# Substitutions in a minibinder against a viral restriction endonuclease

Target, a viral restriction endonuclease: MKTCSRCKLGKPSEDFAKRSKNKDGLDYYCKECNRQTAKAWREDNKDKANAASNKSRSKLHWSVKLFRGSRSSADNRGLEHSITVEDILSLWAAQEGKCYWLGVPLSEDELPDRHPLKPSIDRLDNSKGYIKDNVVITSTFANLGRSNTTVEDFREFLIILGQQEKIYGNSSTNSSTSTK

Starting binder: SKEEKKAKKLKLLARAKKFLKNQSNYLERMEEYSDDDDDDEKEIIEKLRKILKKMQKRAKKAEKKFEKER

Predicted complex (target, then binder):
Amino acid sequence: MKTCSRCKLGKPSEDFAKRSKNKDGLDYYCKECNRQTAKAWREDNKDKANAASNKSRSKLHWSVKLFRGSRSSADNRGLEHSITVEDILSLWAAQEGKCYWLGVPLSEDELPDRHPLKPSIDRLDNSKGYIKDNVVITSTFANLGRSNTTVEDFREFLIILGQQEKIYGNSSTNSSTSTK
Amino acid sequence: SKEEKKAKKLKLLARAKKFLKNQSNYLERMEEYSDDDDDDEKEIIEKLRKILKKMQKRAKKAEKKFEKER
């Protein structure tokens, strides 16, 4: 039994999400309180989001948001940035609107920060900038999970987990037709 | 070397297990915030959960394989 810090009711531990940062590994708030908070947030932002969504979508397409985020990140980190909105749209089309790492469909709609299906730009080589051959579109879920892992290590552990489509796993095929 | 390759695989397996734990906790928290009325969102999040379960099974298989090779 654990007492929820919001509703103050004693509840079974299964009513609390796991949170490894906490002493007991459980969230301070029960799942029901978290659902009510999220529902209230959605209702408070529904009318605002609908009106802002119409303006934002007519002004800031999701690809422009990704572009701006990548430029801001590059500026903050001192990285090269040469990708364009057109490059991002081409990646989206080539990836069929799916996460590069996990292959799940991504949302073009405005989503809260850290929503797992929110699109994100990921750099394949973290020592390079946002350049055409070094970027892919991912889910926020995969991007946060990869963190600072090198692309080689991340591909290899995805291969162990059986998730990565053929970007890396069939490299054993060798063409000996190369010339000097 | 074979020993370096094996050590790298064990290290990657440990990181994969940590990734799976972290991502399972992430989805559990986000399920609490999801819109119950958005059936498309719920379906895609369930696909993510199924992907994690599949990965967990394969991590267990890889762990057993590495233990047999010791």

All structures and binding outcomes here are computational predictions, and none has been measured.

## Design 1

With the starting binder as the baseline, p.Lys9Met, p.Ile45Met and p.Ile51Leu together raise predicted affinity. Met9, in the binder's first helix, packs against target Ile160, which lysine only grazes. In the second helix, Met45 reaches target Pro116 and Leu117 where isoleucine has no steady partner, and Leu51 settles against target Leu102. Better hydrophobic coverage probably outweighs the lost contact between binder Leu52 and target Phe141. All three are carried forward.

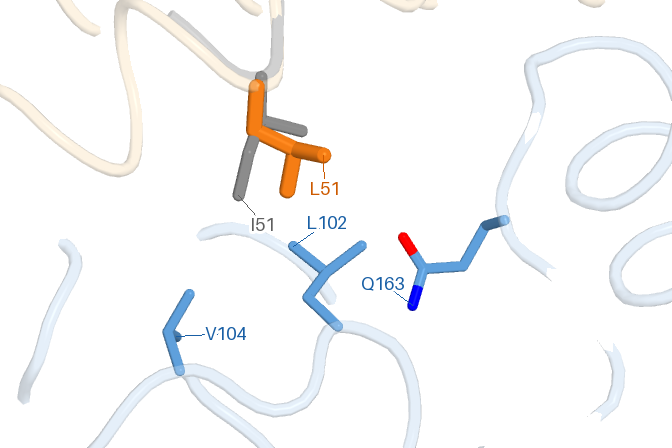
The p.Ile51Leu site, with the old side chain gray, the new one orange, and target Leu102, Val104 and Gln163 blue. Only one of the repeated predictions is pictured each time, with dashes for its possible hydrogen bonds; only those that persist from model to model count as bonds in the text.

## Design 2

The binder bearing p.Gln23Phe and p.Glu32Trp is predicted to stick worse than the baseline. Binder Gln23, in the first helix, hydrogen-bonds to the backbone of target Phe141, which a phenylalanine side chain cannot do. Binder Glu32 only brushes target Asn34 and Ala38. The variant has no reliable pose, so the cause is uncertain, and both substitutions are dropped.

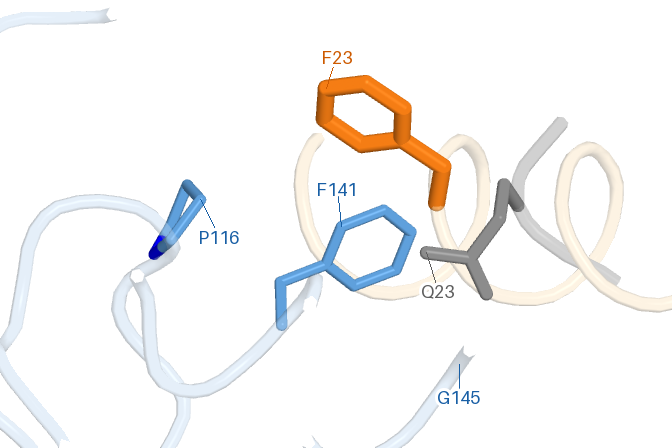
The p.Gln23Phe site with target Pro116, Phe141 and Gly145.

## Design 3

Introduced into the baseline, p.Lys8Arg and p.Ile44Leu produce a computed gain in binding. Binder Lys8 forms a salt bridge with target Glu156, while arginine's broader charged group also reaches target Asp153. Binder Leu44 keeps isoleucine's packing against target Pro105 and Leu117. The added bridge is a plausible contributor, though neither substitution is tested alone. Both are kept.

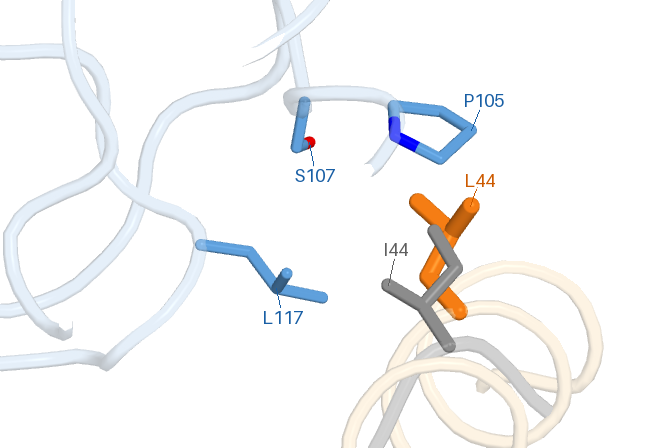
The p.Ile44Leu site with target Pro105, Ser107 and Leu117.

## Design 4

The predicted effect of p.Ala16Asn on binding is negative. Binder Ala16 sits against target Phe157 and Leu161. Asparagine retains the Phe157 contact and hydrogen-bonds to the backbone of target Gly145, but the pose shifts, and binder Arg8 and Leu12 both lose target Glu156. A larger, polar residue seems to fit this hydrophobic spot only by moving the helix. Alanine stays.

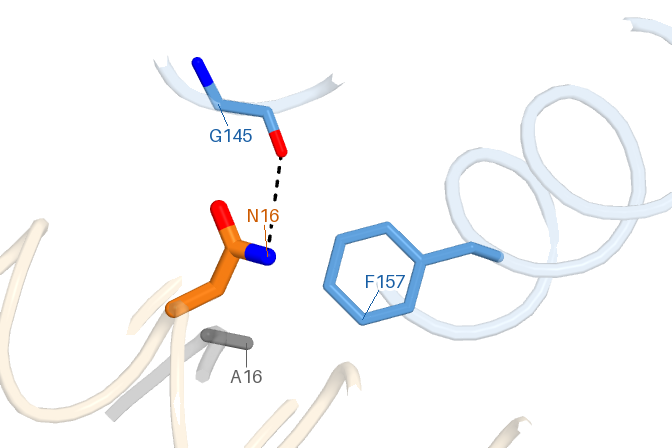
The p.Ala16Asn site with target Gly145 and Phe157, the old binder superposed on the new pose.

## Design 5

When p.Asn22Gln, p.Tyr33Asp and p.Met55Thr are applied, binding is expected to weaken sharply. In the baseline, binder Asn22 has no steady partner, Tyr33 lies against target Asn34 and Ala38, and Met55 covers target Leu161. Shortening the latter two side chains could remove useful packing, but there is no trustworthy pose to check. None is kept.

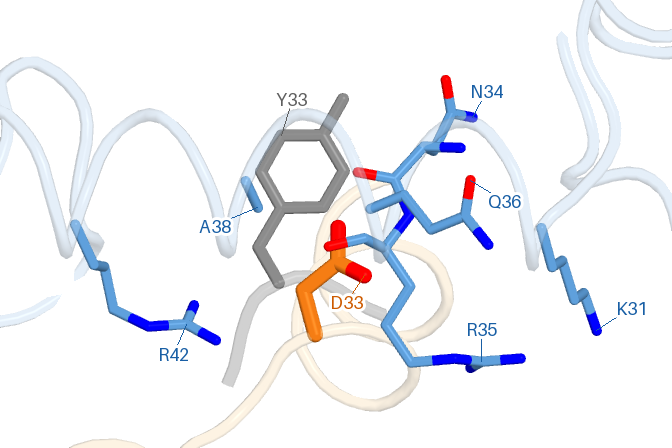
The p.Tyr33Asp site, superposed on the earlier pose, near target Asn34, Ala38 and Arg42.

## Design 6

Following p.Ala16Arg, p.Ser34Trp and p.Lys47Phe, the target is predicted to be bound far worse than by the baseline. Arginine may crowd target Phe157 and Leu161 while burying a charge. In the baseline, binder loop residue Ser34 makes a backbone hydrogen bond to target Arg42, and binder Lys47 skims target Pro105. The variant cannot be placed confidently, the effects cannot be separated, and the baseline stands.

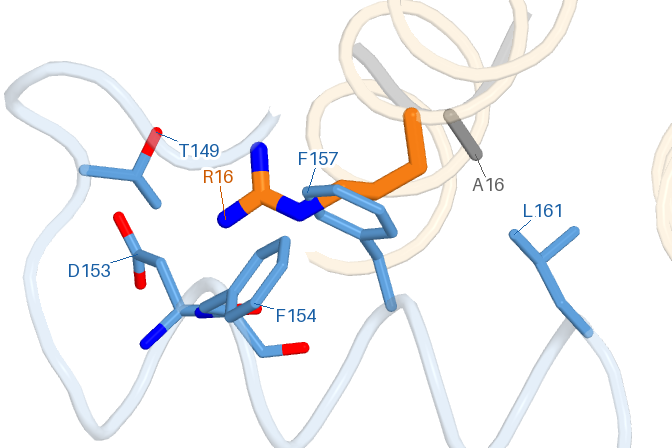
The p.Ala16Arg site, superposed on the earlier pose, near target Asp153, Phe157 and Leu161.

## Design 7

Together, p.Phe19Met and p.Ser34Leu keep predicted affinity at about baseline. Binder Met19 retains target Gly145 and Phe157 but gives up the ring's contacts with target Phe154 and Leu161. Binder Leu34 loses the backbone bond to target Arg42 and just grazes target His115. The contacts do not explain why these losses cost so little. Neither substitution is adopted.

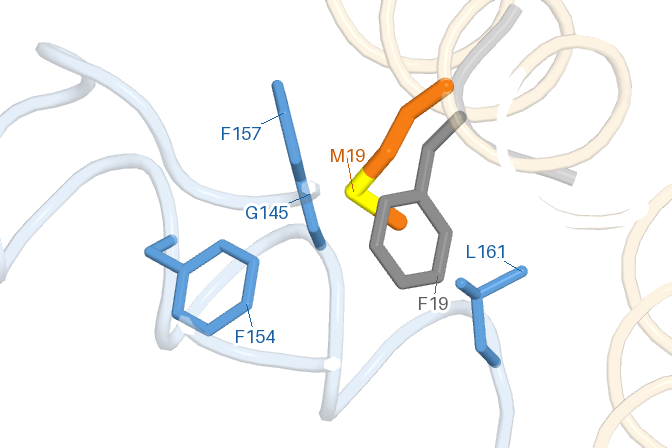
The p.Phe19Met site with target Gly145, Phe154, Phe157 and Leu161.

## Design 8

The binder bearing p.Tyr33Ser is predicted to stick far worse than the baseline. At the end of the first helix, Tyr33 packs against target Asn34 and Ala38 while its backbone hydrogen-bonds to target Arg42. Serine holds none of these, and binder Glu28 and Glu32 also lose target Lys31. The ring apparently helps seat this whole end of the helix, and tyrosine stays.

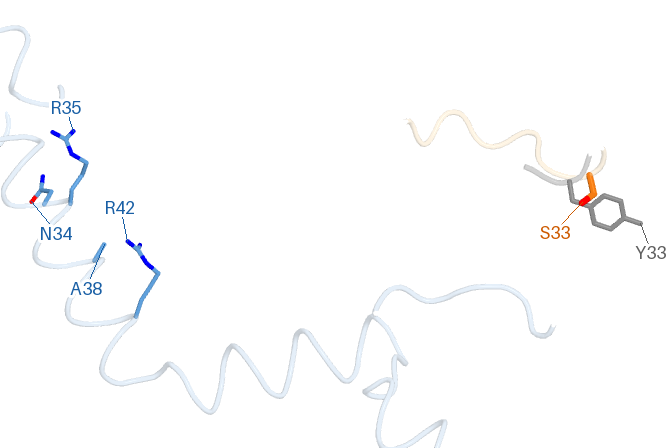
The p.Tyr33Ser site with target Asn34, Arg35, Ala38 and Arg42.

## Design 9

Introduced into the baseline, p.Ser34Ile and p.Arg58Lys produce a modelled gain in binding. The local contacts do not explain it: binder Ile34 loses the backbone bond to target Arg42, and binder Lys58 rests on target Leu161 and Gly162 just as arginine does. Binder Glu32 gains packing against target Asn34 and Arg35, so the benefit may be indirect. Both are carried forward.

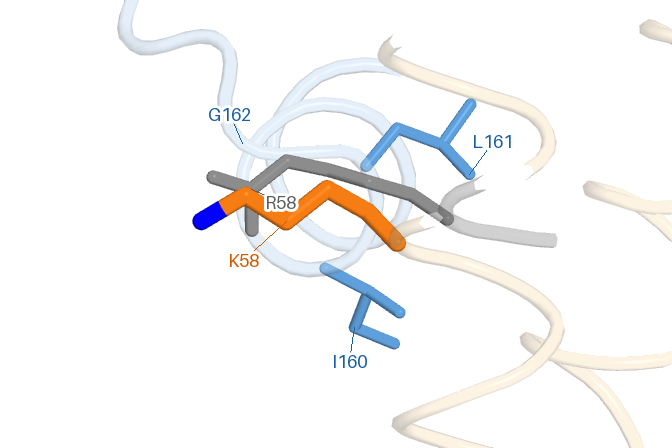
The p.Arg58Lys site with target Ile160, Leu161 and Gly162.

## Design 10

The computed effect of p.Glu41Ala on binding is strongly negative. From the second helix, Glu41 forms a salt bridge with target Arg42 and a hydrogen bond with target His115. Alanine can make neither, and binder Glu28 and Glu32 lose contacts too. Glutamate likely ties these two stretches of the target to the binder, and it is retained.

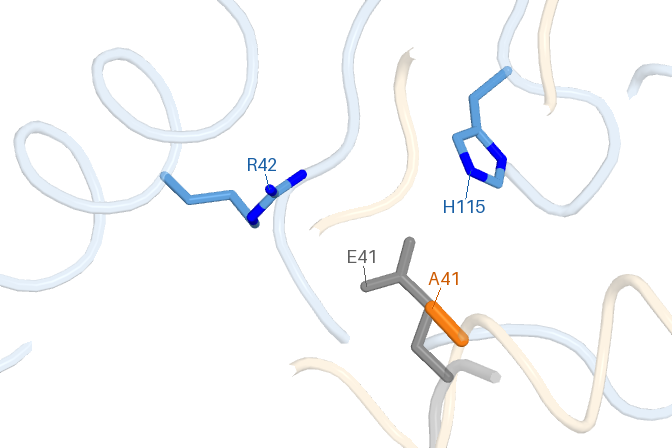
The p.Glu41Ala site with target Arg42 and His115.

## Design 11

When p.Tyr33Glu, p.Asp36Glu and p.Glu41Asp are applied, binding is expected to weaken. Binder Glu33 trades tyrosine's contacts for a salt bridge with target Arg114, while loop position 36 has no steady partner either way. Binder Asp41 keeps the bond to target His115 but loses target Arg42, presumably because it is a carbon shorter. The new bridge seems insufficient compensation, and all three are dropped.

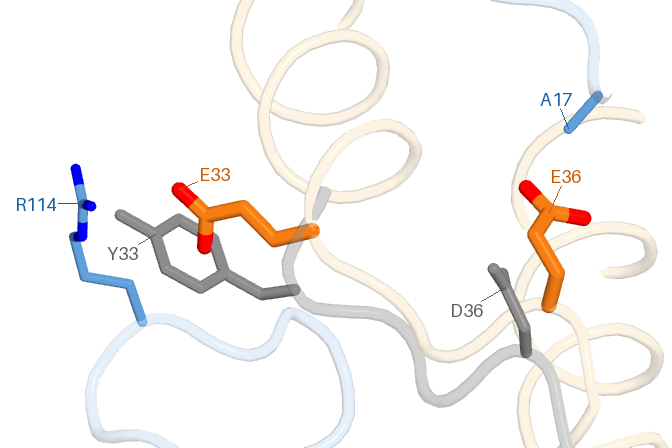
The p.Tyr33Glu and p.Asp36Glu sites with target Ala17 and Arg114, the old binder superposed on the new pose.

## Design 12

Following p.Gln23Val, predicted binding is far worse than at baseline. Binder Gln23 packs against target Phe141 and Gly145 and hydrogen-bonds to the former's backbone. Valine, like phenylalanine earlier, has no polar side-chain group for that bond. This suggests the amide matters, although no dependable pose confirms it. Glutamine stays.

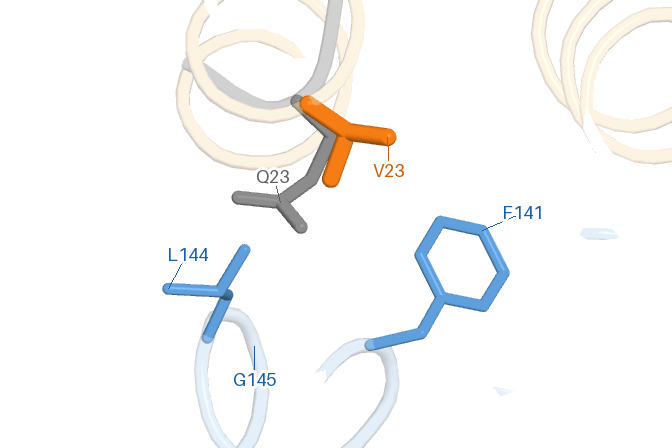
The p.Gln23Val site with target Phe141, Leu144 and Gly145.

## Design 13

Relative to the baseline, p.Leu48Trp lowers predicted affinity. In the second helix, Leu48 touches target Val104 and Phe141. Tryptophan keeps Phe141 but exchanges Val104 for target Pro116 and Leu117. Contacts along the first helix also rearrange, with binder Arg15 losing its bridge to target Asp153. The bulky ring probably disturbs how both helices sit, and leucine is kept.

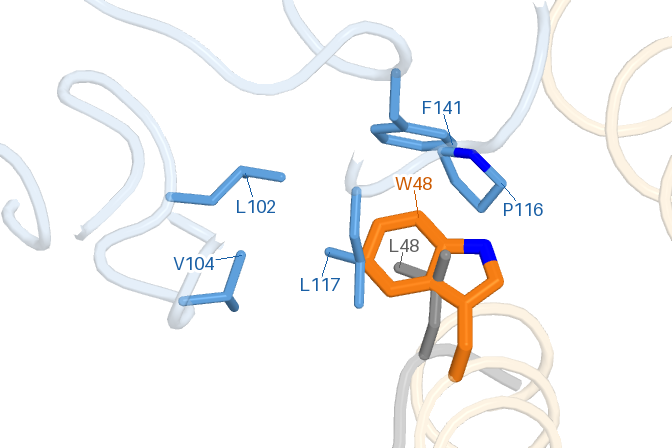
The p.Leu48Trp site with target Val104, Pro116, Leu117 and Phe141.

## Design 14

The binder bearing p.Arg8Lys and p.Leu20Met is predicted to stick far worse than the baseline. Binder Lys8 still pairs with target Glu156 but no longer with Asp153, while binder Met20 contacts target Leu161 as leucine does. Binder Leu12 and Ala16 also lose some packing. The result fits a preference for arginine at position 8, but methionine may share the cost. Neither is kept.

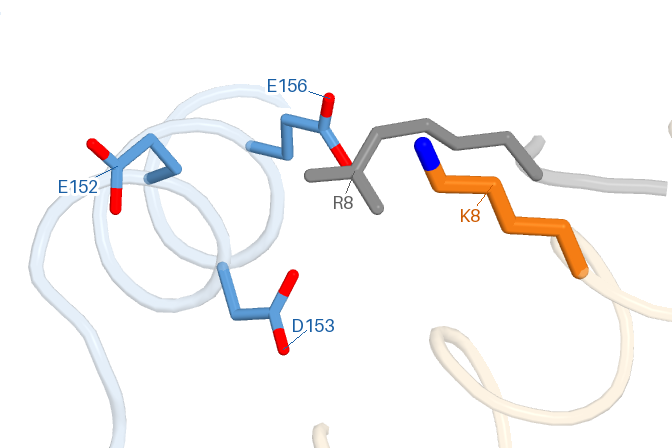
The p.Arg8Lys site with target Glu152, Asp153 and Glu156.

## Design 15

Introduced into the baseline, p.Arg15Leu produces a predicted gain in binding. Binder Arg15 forms a salt bridge with target Asp153 and leans on target Phe157. Leucine packs against both, and binder Lys11 takes over the bridge. The likely benefit is a hydrophobic neighbour for the aromatic ring while the acid stays paired. Leucine is carried forward.

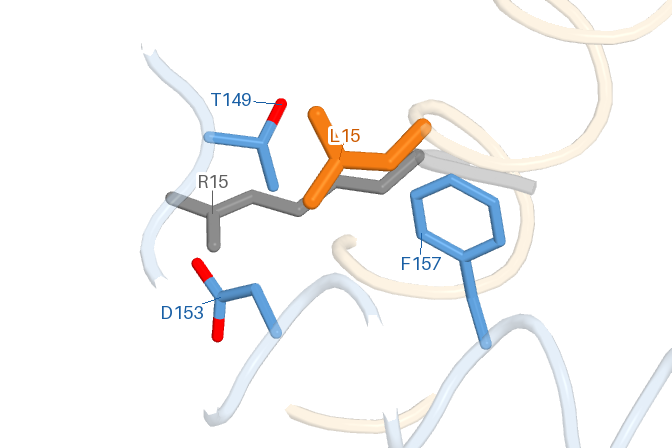
The p.Arg15Leu site with target Thr149, Asp153 and Phe157.

## What this target wants from a binder

Design 15 is the best overall, with a confidently modelled interface and far better predicted binding than the start. It carries p.Lys8Arg, p.Lys9Met, p.Arg15Leu, p.Ser34Ile, p.Ile44Leu, p.Ile45Met, p.Ile51Leu and p.Arg58Lys.

Final binder: SKEEKKARMLKLLALAKKFLKNQSNYLERMEEYIDDDDDDEKELMEKLRKLLKKMQKKAKKAEKKFEKER

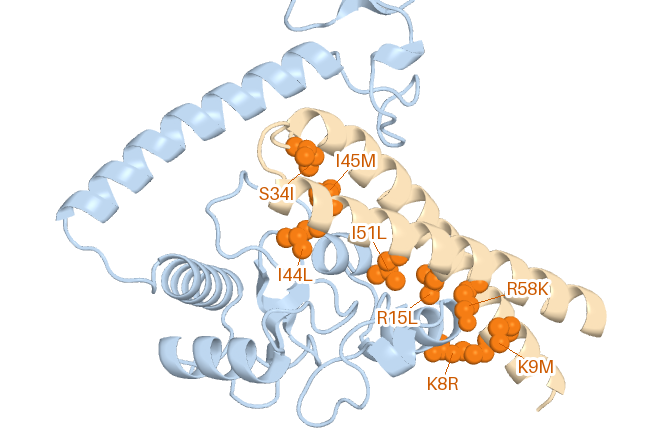
The final complex, with the target pale blue, the binder pale orange, and side chains that differ from the start as orange spheres.

The predictions favor a hydrophobic first-helix face over target Phe157, Ile160 and Leu161, built from binder Met9, Leu12, Leu15, a small Ala16, Phe19 and Leu20. Methionine appears tolerable at position 19. Alongside, basic residues at binder positions 8 and 11 pair with the acidic patch of target Asp153 and Glu156. On the second helix, medium-sized hydrophobic residues at 44, 45, 48 and 51 cover the target loops around Leu102, Val104, Pro105 and Leu117.

The clearest predicted preferences, each tested alone, are binder Gln23 for its bond to the target backbone, Tyr33 for its ring packing, and Glu41 for an acid long enough to reach both target Arg42 and His115. The predictions disfavor nonpolar replacements at binder position 23, small or acidic ones at 33, shorter ones at 41, larger polar ones at 16 and tryptophan at 48.